Substitutions in a minibinder against an NTF2 family protein

The target was a nuclear transport factor 2 family protein from Actinomycetes.

Target sequence: MGDPMDYDGYIKTYNQGDDAATAQQYYTRDITITMPLGTLNGRDEVVGFLSRGHAGIPEELKPRMVLQSEEHILAELDIVLRAERGVPDHFLTPLVAGQEVTVRFFASYDLRSDRIAAFRLAWWPPAPPT

Starting binder: GKRKLTREERQEKAYLLRLILFLLYREAETEEDLEEIDEVMEAARALDIEDLEEVVEIIRAVMAGPEGKREKFREIMRRIRRVIRRSARR

The two are predicted to dock like this:
Amino acid sequence: MGDPMDYDGYIKTYNQGDDAATAQQYYTRDITITMPLGTLNGRDEVVGFLSRGHAGIPEELKPRMVLQSEEHILAELDIVLRAERGVPDHFLTPLVAGQEVTVRFFASYDLRSDRIAAFRLAWWPPAPPT
Amino acid sequence: GKRKLTREERQEKAYLLRLILFLLYREAETEEDLEEIDEVMEAARALDIEDLEEVVEIIRAVMAGPEGKREKFREIMRRIRRVIRRSARR
């Protein structure tokens, strides 16, 4: 009977900007997040990384297409960054203070007990222009 | 300035800087750490690829050690600054 993870609820909670609350509700304790630059292991490392990345750079996830099964989610999203500070070497895209930028994300999630146990993500464009 | 970098060299340098920022954000704990990271990244943009690769290796090596997170961050920043100072003297 169990319903799959509530992805819409996850996105709504994520967009409220409290990374600890999001992780407590929607991630397993042993979550892994794999990105092109490296992997984050465990809920605490994920929360720490995300909260630092969001400091002065509010982020909004906008799903475009979501395919969900009991154990997996595949999603294409736009991620809007509204930089309040400059981060020229930002791992998604160079940012200057006051800039709004949209980055296209593709994410693959593994689910366990209605929580995200792992996700792998990539974004477009994959490298900043010269 | 230095000689003009090729497209491939600019892309490799940009990748290394993004990787360094990613690794430092993983290790940071405070807003003061974020400010220190910003300062270091500004200086690191002047490093050549070989020095940037050394910075990545420093971060990975310190992270593999047994020390606590605060001690690791301080050691990383100390050693990165040494690379920056060495580069500035050349």

All structures and binding effects here were predicted by computer, not measured in a laboratory.

1. The starting binder served as the first reference. This mutant changed leucine 19 to methionine and leucine 21 to glutamate, both in helix 1. Leu19 had rested on target Leu37, and Leu21 on target Asp89 and Phe91. With the pair tried together, binding dropped sharply, per model. No reliable bound arrangement emerged. Glutamate may have been repelled by Asp89, though the methionine could also have contributed.

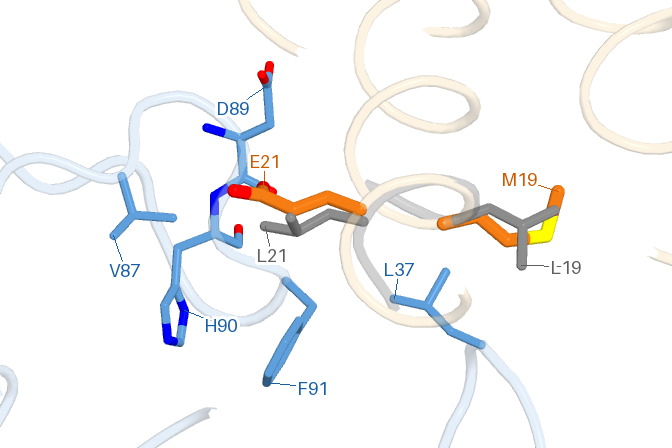
Leucine 19 to methionine and leucine 21 to glutamate, overlaid on the reference pose near target Leu37, Asp89 and Phe91, with old side chains gray, new ones orange and target residues blue. Each close-up shows one of several predicted models, with close polar atoms joined by dashes; the text goes by what most predictions agree on, which may be fewer bonds.

2. Changing only leucine 21 to asparagine, at the same spot against target Asp89 and Phe91, was predicted to weaken binding. Asn21 kept the Asp89 contact but missed Phe91. Binder Tyr25 also lost Phe91 and binder Phe22 lost target Leu40, although binder Arg26 gained a backbone hydrogen bond to target Arg52. Poorer nonpolar packing probably explained the decline.

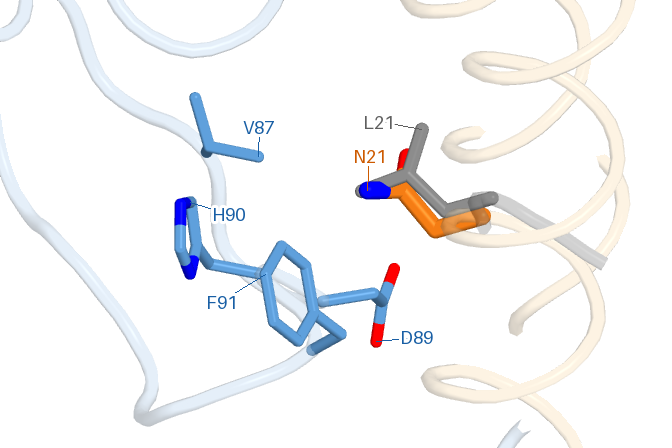
Leucine 21 to asparagine, with target Asp89, His90 and Phe91.

3. Arginine 10 to glycine removed a helix 1 side chain that had touched and hydrogen bonded to Thr130, the target's last residue. Put simply, the modelled binder stuck about as tightly as before. Gly10 made no lasting contact, so this link to a presumably mobile chain end seemed dispensable. The reference stayed unchanged.

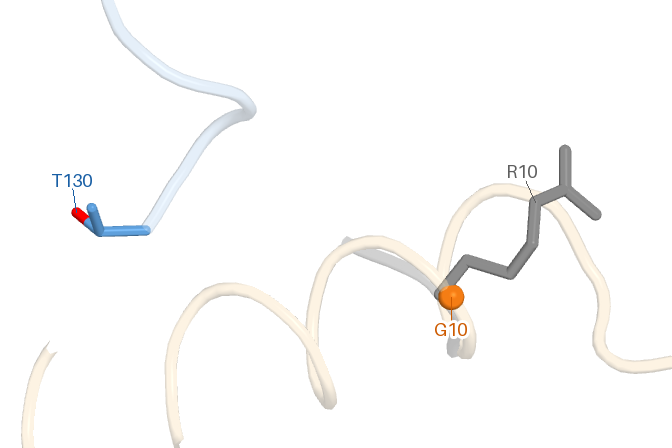
Arginine 10 to glycine, with target Thr130.

4. Methionine 41 to histidine replaced a helix 2 residue lying against target Asp89. When this was tried, predicted binding fell steeply. The complex could not be modelled with confidence. A rigid, polar ring may have fitted badly where a flexible chain had been, but the one original contact hardly explained so large an effect.

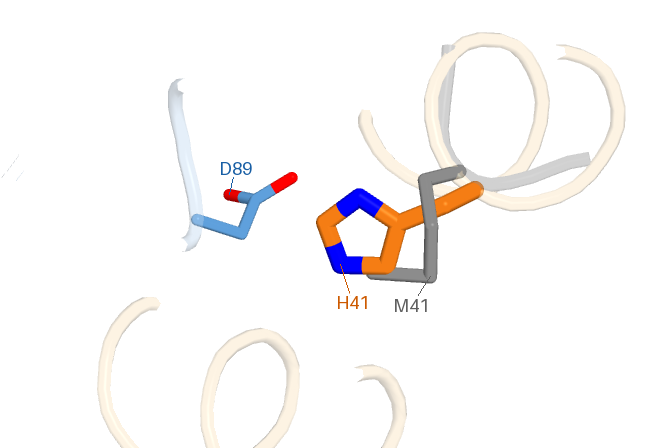
Methionine 41 to histidine, overlaid on the reference pose beside target Asp89.

5. Phenylalanine 22 to valine altered a helix 1 residue that had covered target Met35, Leu37, Gly38, Leu40 and Phe49. The substitution greatly weakened predicted binding and left no trustworthy pose. Valine was probably too short to span this greasy patch, and its branched shape is also less suited to a helix.

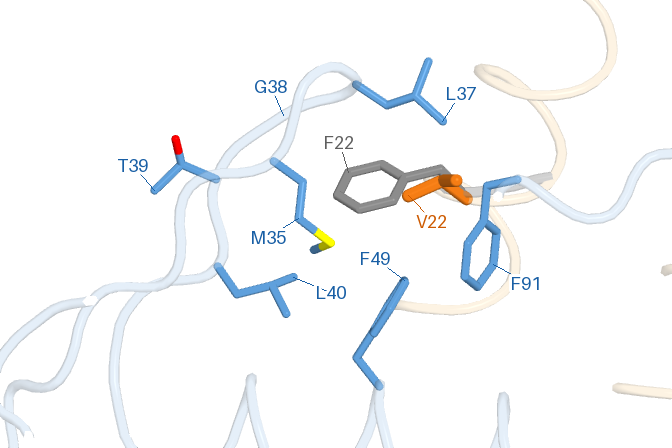
Phenylalanine 22 to valine, overlaid on the reference pose among target Met35, Leu37, Leu40 and Phe49.

6. This mutant combined arginine 10 to glutamate with arginine 18 to methionine in helix 1. Arg10 had reached target Thr130, while Arg18 had lain against target Asp89 and Phe91. In short, the binder was expected to stick far less tightly. Its placement became uncertain. Since Arg10 had been expendable, suspicion fell on losing the positive charge near Asp89, but adding glutamate near an acidic target could also have hurt.

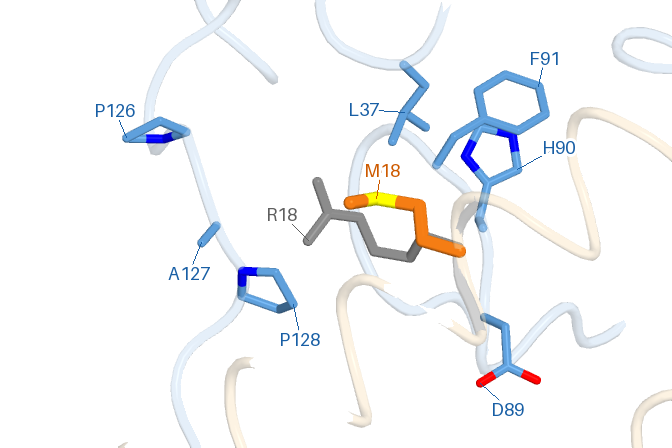
Arginine 18 to methionine, overlaid on the reference pose near target Asp89, His90 and Phe91.

7. Alanine 28 to glycine was tried in the loop after helix 1, where the alanine's backbone had hydrogen bonded to target Arg52. Binding rose, per model, and this mutant became the reference. Gly28 made the same bond, so contacts did not account for the gain. Glycine can adopt backbone angles that strain other residues, which may have eased the turn.

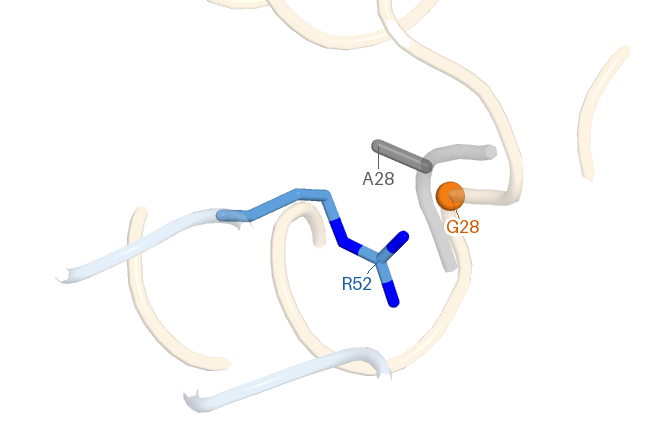
Alanine 28 to glycine, with target Arg52.

8. Tyrosine 25 to glutamine removed a helix 1 ring that had nestled among target Phe49, Arg52, Gly53 and Phe91, with a hydrogen bond to target Arg85 and another from its backbone to Arg52. The change weakened computed binding. Gln25 held on to Phe49 and Arg52 and bonded to the Phe49 backbone, but lost Gly53, Arg85 and Phe91. The new bond apparently could not replace a broad aromatic surface.

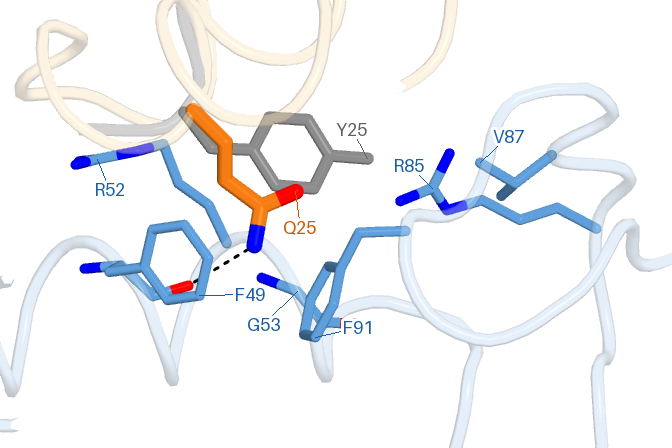
Tyrosine 25 to glutamine, with target Phe49, Arg52, Arg85 and Phe91.

9. Arginine 18 to leucine, tyrosine 25 to leucine and glutamate 29 to lysine came together. In the reference, Arg18 had touched target His90 and Phe91, Tyr25 had occupied its site by target Phe49, and the loop residue Glu29 had only grazed target Arg52. Simply put, the predicted grip became much looser, with no dependable pose. Losing the ring was a plausible cause, as were losing Arg18 and placing lysine near Arg52.

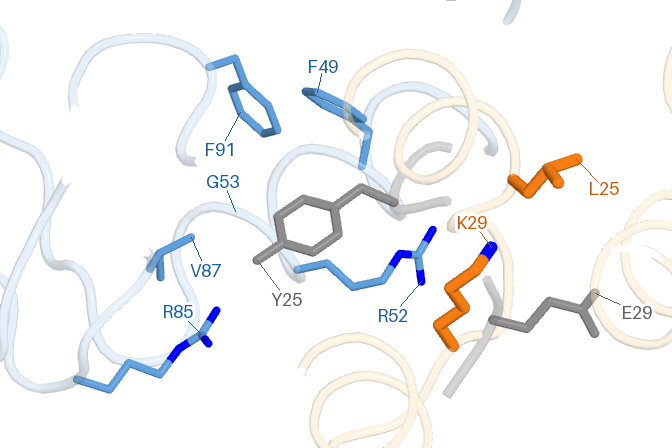
Tyrosine 25 to leucine and glutamate 29 to lysine, overlaid on the reference pose near target Phe49, Arg52 and Phe91.

10. This mutant joined leucine 21 to asparagine, alanine 46 to glycine in helix 2, and methionine 63 to arginine in helix 3. Only Leu21 had steadily touched the target, at Asp89 and Phe91. With all three tried, modelled binding rose, and they passed into the reference. Asn21 met target Asp89 and His90 and hydrogen bonded to the Phe91 backbone, Arg63 formed a salt bridge with target Glu45, and Gly46 made no steady contact. Asparagine alone had fared worse in mutant 2, so the bridge or the altered surroundings may have mattered, but no substitution could be credited separately.

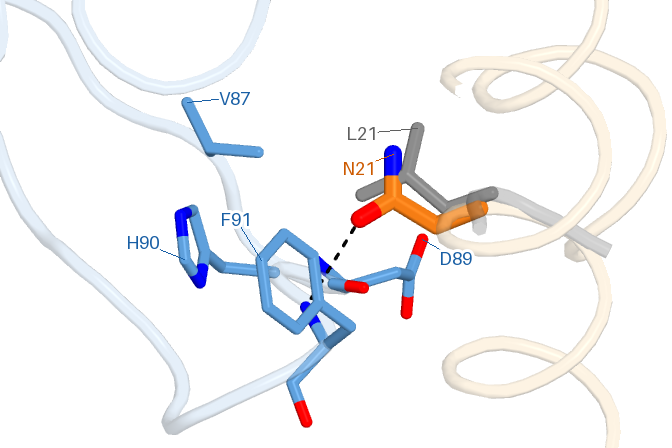
Leucine 21 to asparagine, with target Val87, Asp89, His90 and Phe91.

11. Glycine 28 to alanine was combined with glutamate 57 to arginine in helix 3 and arginine 74 to glutamate in helix 4. Gly28 had bonded through its backbone to target Arg52, and the other two had lacked steady target contacts. The combination weakened predicted binding. Ala28 kept the bond and the swapped charges stayed off the interface, but binder Tyr25 lost target Phe91. This fitted a preference for glycine in the turn, without excluding an effect of the charges.

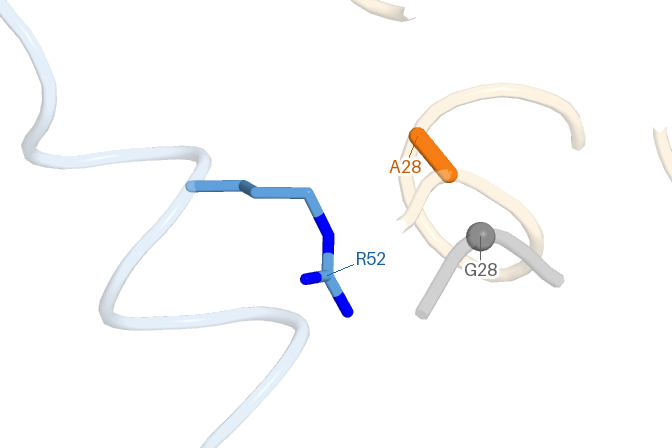
Glycine 28 to alanine, with target Arg52.

12. Arginine 26 to alanine shortened a helix 1 residue that had lain along target Leu40 and Glu45 and hydrogen bonded to the backbone of target Thr39. In plain terms, the binder was predicted to hold less tightly. Ala26 reached only Glu45. Binder Arg63 took over the Thr39 bond, which suggested that the long side chain's packing on Leu40, or its charge, was what had been missed.

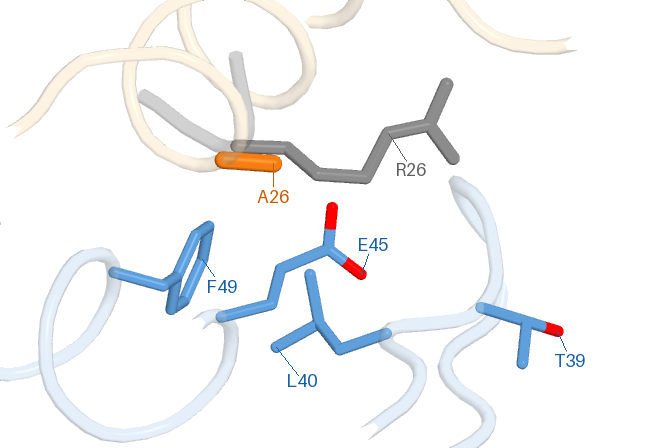
Arginine 26 to alanine, with target Thr39, Leu40 and Glu45.

13. Glutamate 29 to aspartate in the loop was tried with glutamate 31 to glutamine in helix 2. Glu29 had brushed target Arg52, and Glu31 had made no stable contact. Binding rose, per model, and both substitutions joined the reference. Asp29 still only brushed Arg52, but Gln31 settled against target Ser51 and Arg52, donating a hydrogen bond to the Ser51 backbone. Binder Thr30 gained a backbone bond to Arg52 too. Glutamine's amide can donate where a carboxylate cannot, a likely advantage, although neither substitution was tested alone.

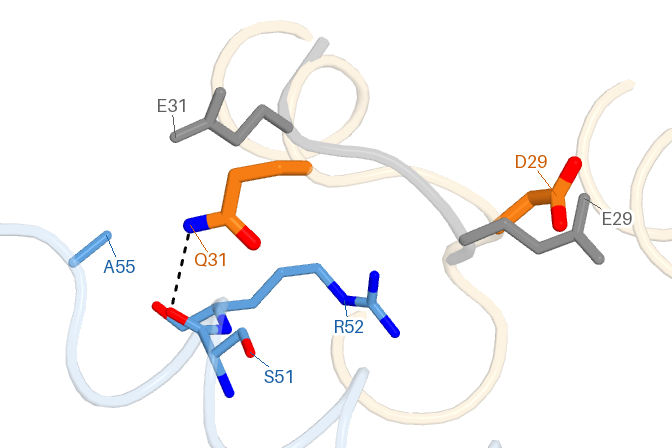
Glutamate 29 to aspartate and glutamate 31 to glutamine, with target Ser51, Arg52 and Ala55.

14. Tyrosine 25 to tryptophan enlarged the ring that had sat among target Phe49, Arg52, Gly53 and Phe91 and bonded to target Arg85. It had little effect on predicted binding, so the reference kept tyrosine. Trp25 retained the packing and added target Val87 and His90, but the Arg85 bond disappeared, as did the bond from binder Asn21 to the Phe91 backbone. Extra surface seemed to offset the lost hydrogen bonds.

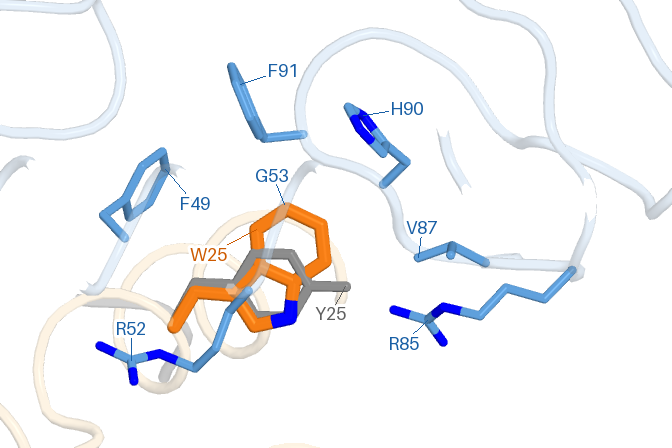
Tyrosine 25 to tryptophan, with target Phe49, Arg85, Val87, His90 and Phe91.

15. This mutant paired phenylalanine 22 to leucine with arginine 26 to tyrosine. Phe22 had contacted target Met35, Leu37, Gly38, Phe49 and Phe91, and Arg26 had engaged target Thr39, Leu40 and Glu45. Put simply, the binder was expected to stick much more weakly. No convincing complex was found. Leucine may have underfilled the patch while tyrosine removed a charge near Glu45. Both positions had been sensitive on their own, so either could have been responsible.

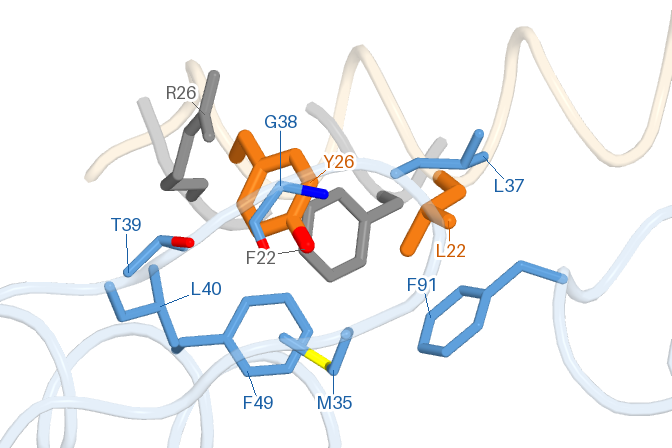
Phenylalanine 22 to leucine and arginine 26 to tyrosine, overlaid on the reference pose near target Met35, Leu37, Leu40 and Phe49.

16. Asparagine 21 to leucine, glycine 28 to alanine and aspartate 29 to glutamate restored three starting residues. Asn21 had engaged target Asp89, His90 and the Phe91 backbone, Gly28 had bonded to target Arg52, and Asp29 had skimmed it. When these were tried, computed binding dropped. Leu21 touched Asp89 and Phe91 without a hydrogen bond, Ala28 merely leaned on Arg52, and Glu29 took up a backbone bond to it. Binder Thr30 lost its Arg52 bond and binder Gln31 left target Ser51, so a shifted loop may have been part of the cost.

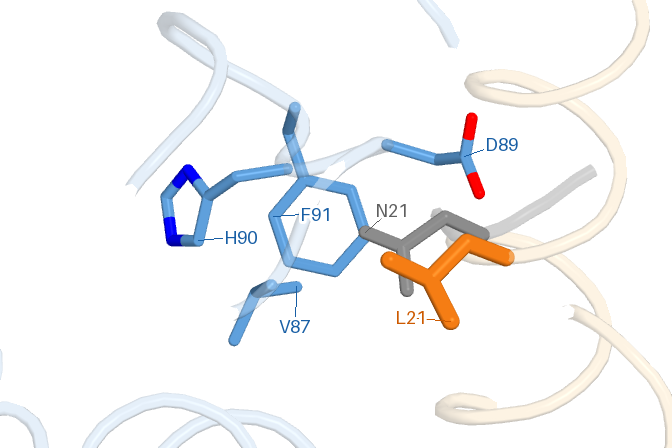
Asparagine 21 to leucine, with target Asp89, His90 and Phe91.

17. Tyrosine 25 to aspartate came with methionine 41 to lysine and arginine 63 to leucine. Tyr25 had spanned target Phe49, Arg52, Gly53, Arg85 and Phe91, Met41 had touched target Asp89, and Arg63 had paired with target Glu45. Together they severely weakened predicted binding. Asp25 touched only Phe49, and Lys41 and Leu63 had no steady partners. Binder Phe22 and Asn21 lost their respective packing and hydrogen bond with Phe91. Binder Arg26 picked up a salt bridge to Glu45, but new contacts apparently could not offset the combined losses.

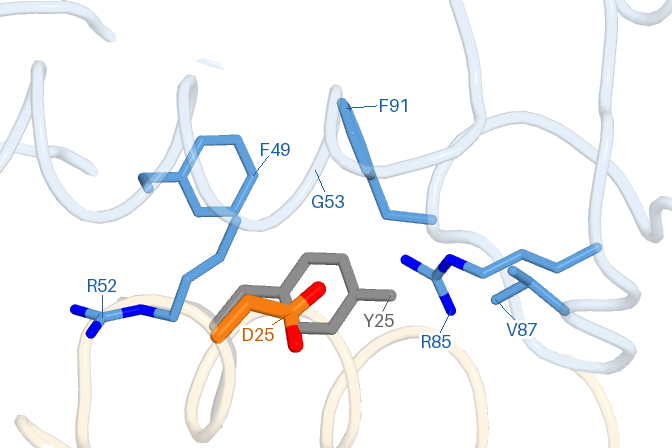
Tyrosine 25 to aspartate, with target Phe49, Arg52, Arg85 and Phe91.

18. Leucine 23 to glutamine changed a helix 1 residue with no persistent target contact. In short, the modelled binder held about as well as before, and the reference stood. Gln23 also stayed off the target, which probably explained why a polar side chain was tolerated right beside binder Phe22.

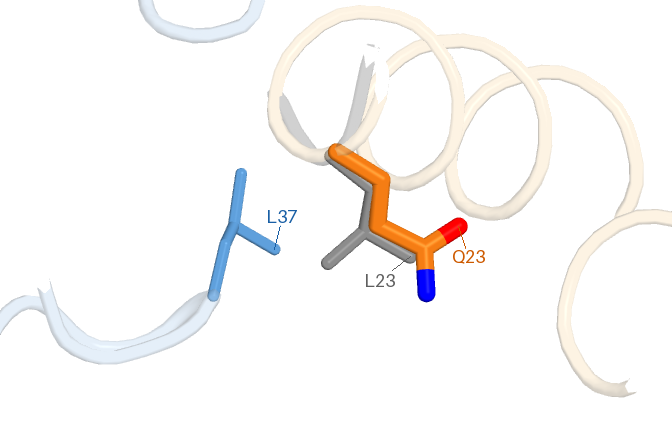
Leucine 23 to glutamine, with target Leu37.

19. Arginine 18 to lysine was tried where the arginine had touched target His90 and Phe91 and hydrogen bonded to the backbone of target Leu92. Binding held roughly steady, per model, and the reference kept arginine. Lys18 touched only Phe91, so the other contacts appeared optional. Since methionine and leucine here had both belonged to much poorer mutants, a long, positive side chain may have been what counted, though those mutants carried other substitutions.

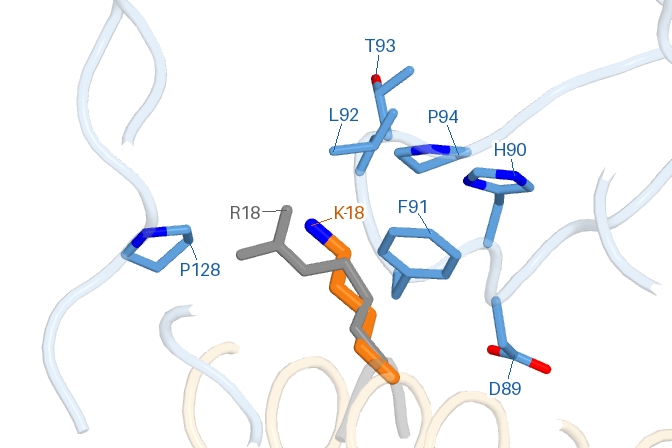
Arginine 18 to lysine, with target His90, Phe91 and Leu92.

The best design overall was mutant 13, carrying Asn21, Gly28, Asp29, Gln31, Gly46 and Arg63. It was predicted to bind far better than the starting binder, and its interface was modelled with confidence.

Final binder: GKRKLTREERQEKAYLLRLINFLLYREGDTQEDLEEIDEVMEAARGLDIEDLEEVVEIIRAVRAGPEGKREKFREIMRRIRRVIRRSARR

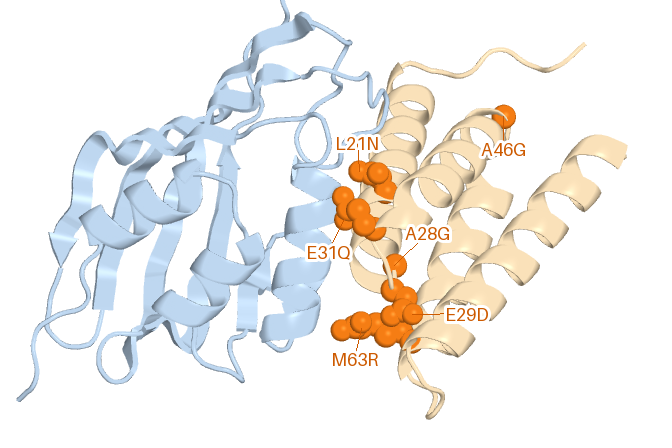
The whole final complex, with the target pale blue, the binder pale orange and side chains that differ from the start as orange spheres.

Above all, the predictions favored two aromatic residues on binder helix 1: phenylalanine at 22 over the target's Met35, Leu37 and Phe49 patch, and tyrosine or tryptophan at 25 between target Phe49, Arg52 and Phe91. Around these they favored arginine at 26 beside target Leu40 and Glu45, arginine or lysine at 18 against target Phe91, and methionine over histidine at 41 by target Asp89. Glycine suited position 28, in a loop whose backbone bonded to target Arg52. Asn21, Gln31 and Arg63 added polar links to target Phe91, Ser51 and Glu45 respectively, though each helped only as part of a combination. Binder positions 10 and 23 tolerated glycine and glutamine respectively. The predictions argued against smaller, nonaromatic residues at 22 or 25, shortening Arg26 and, less certainly, placing a negative charge or removing a positive one near target Asp89.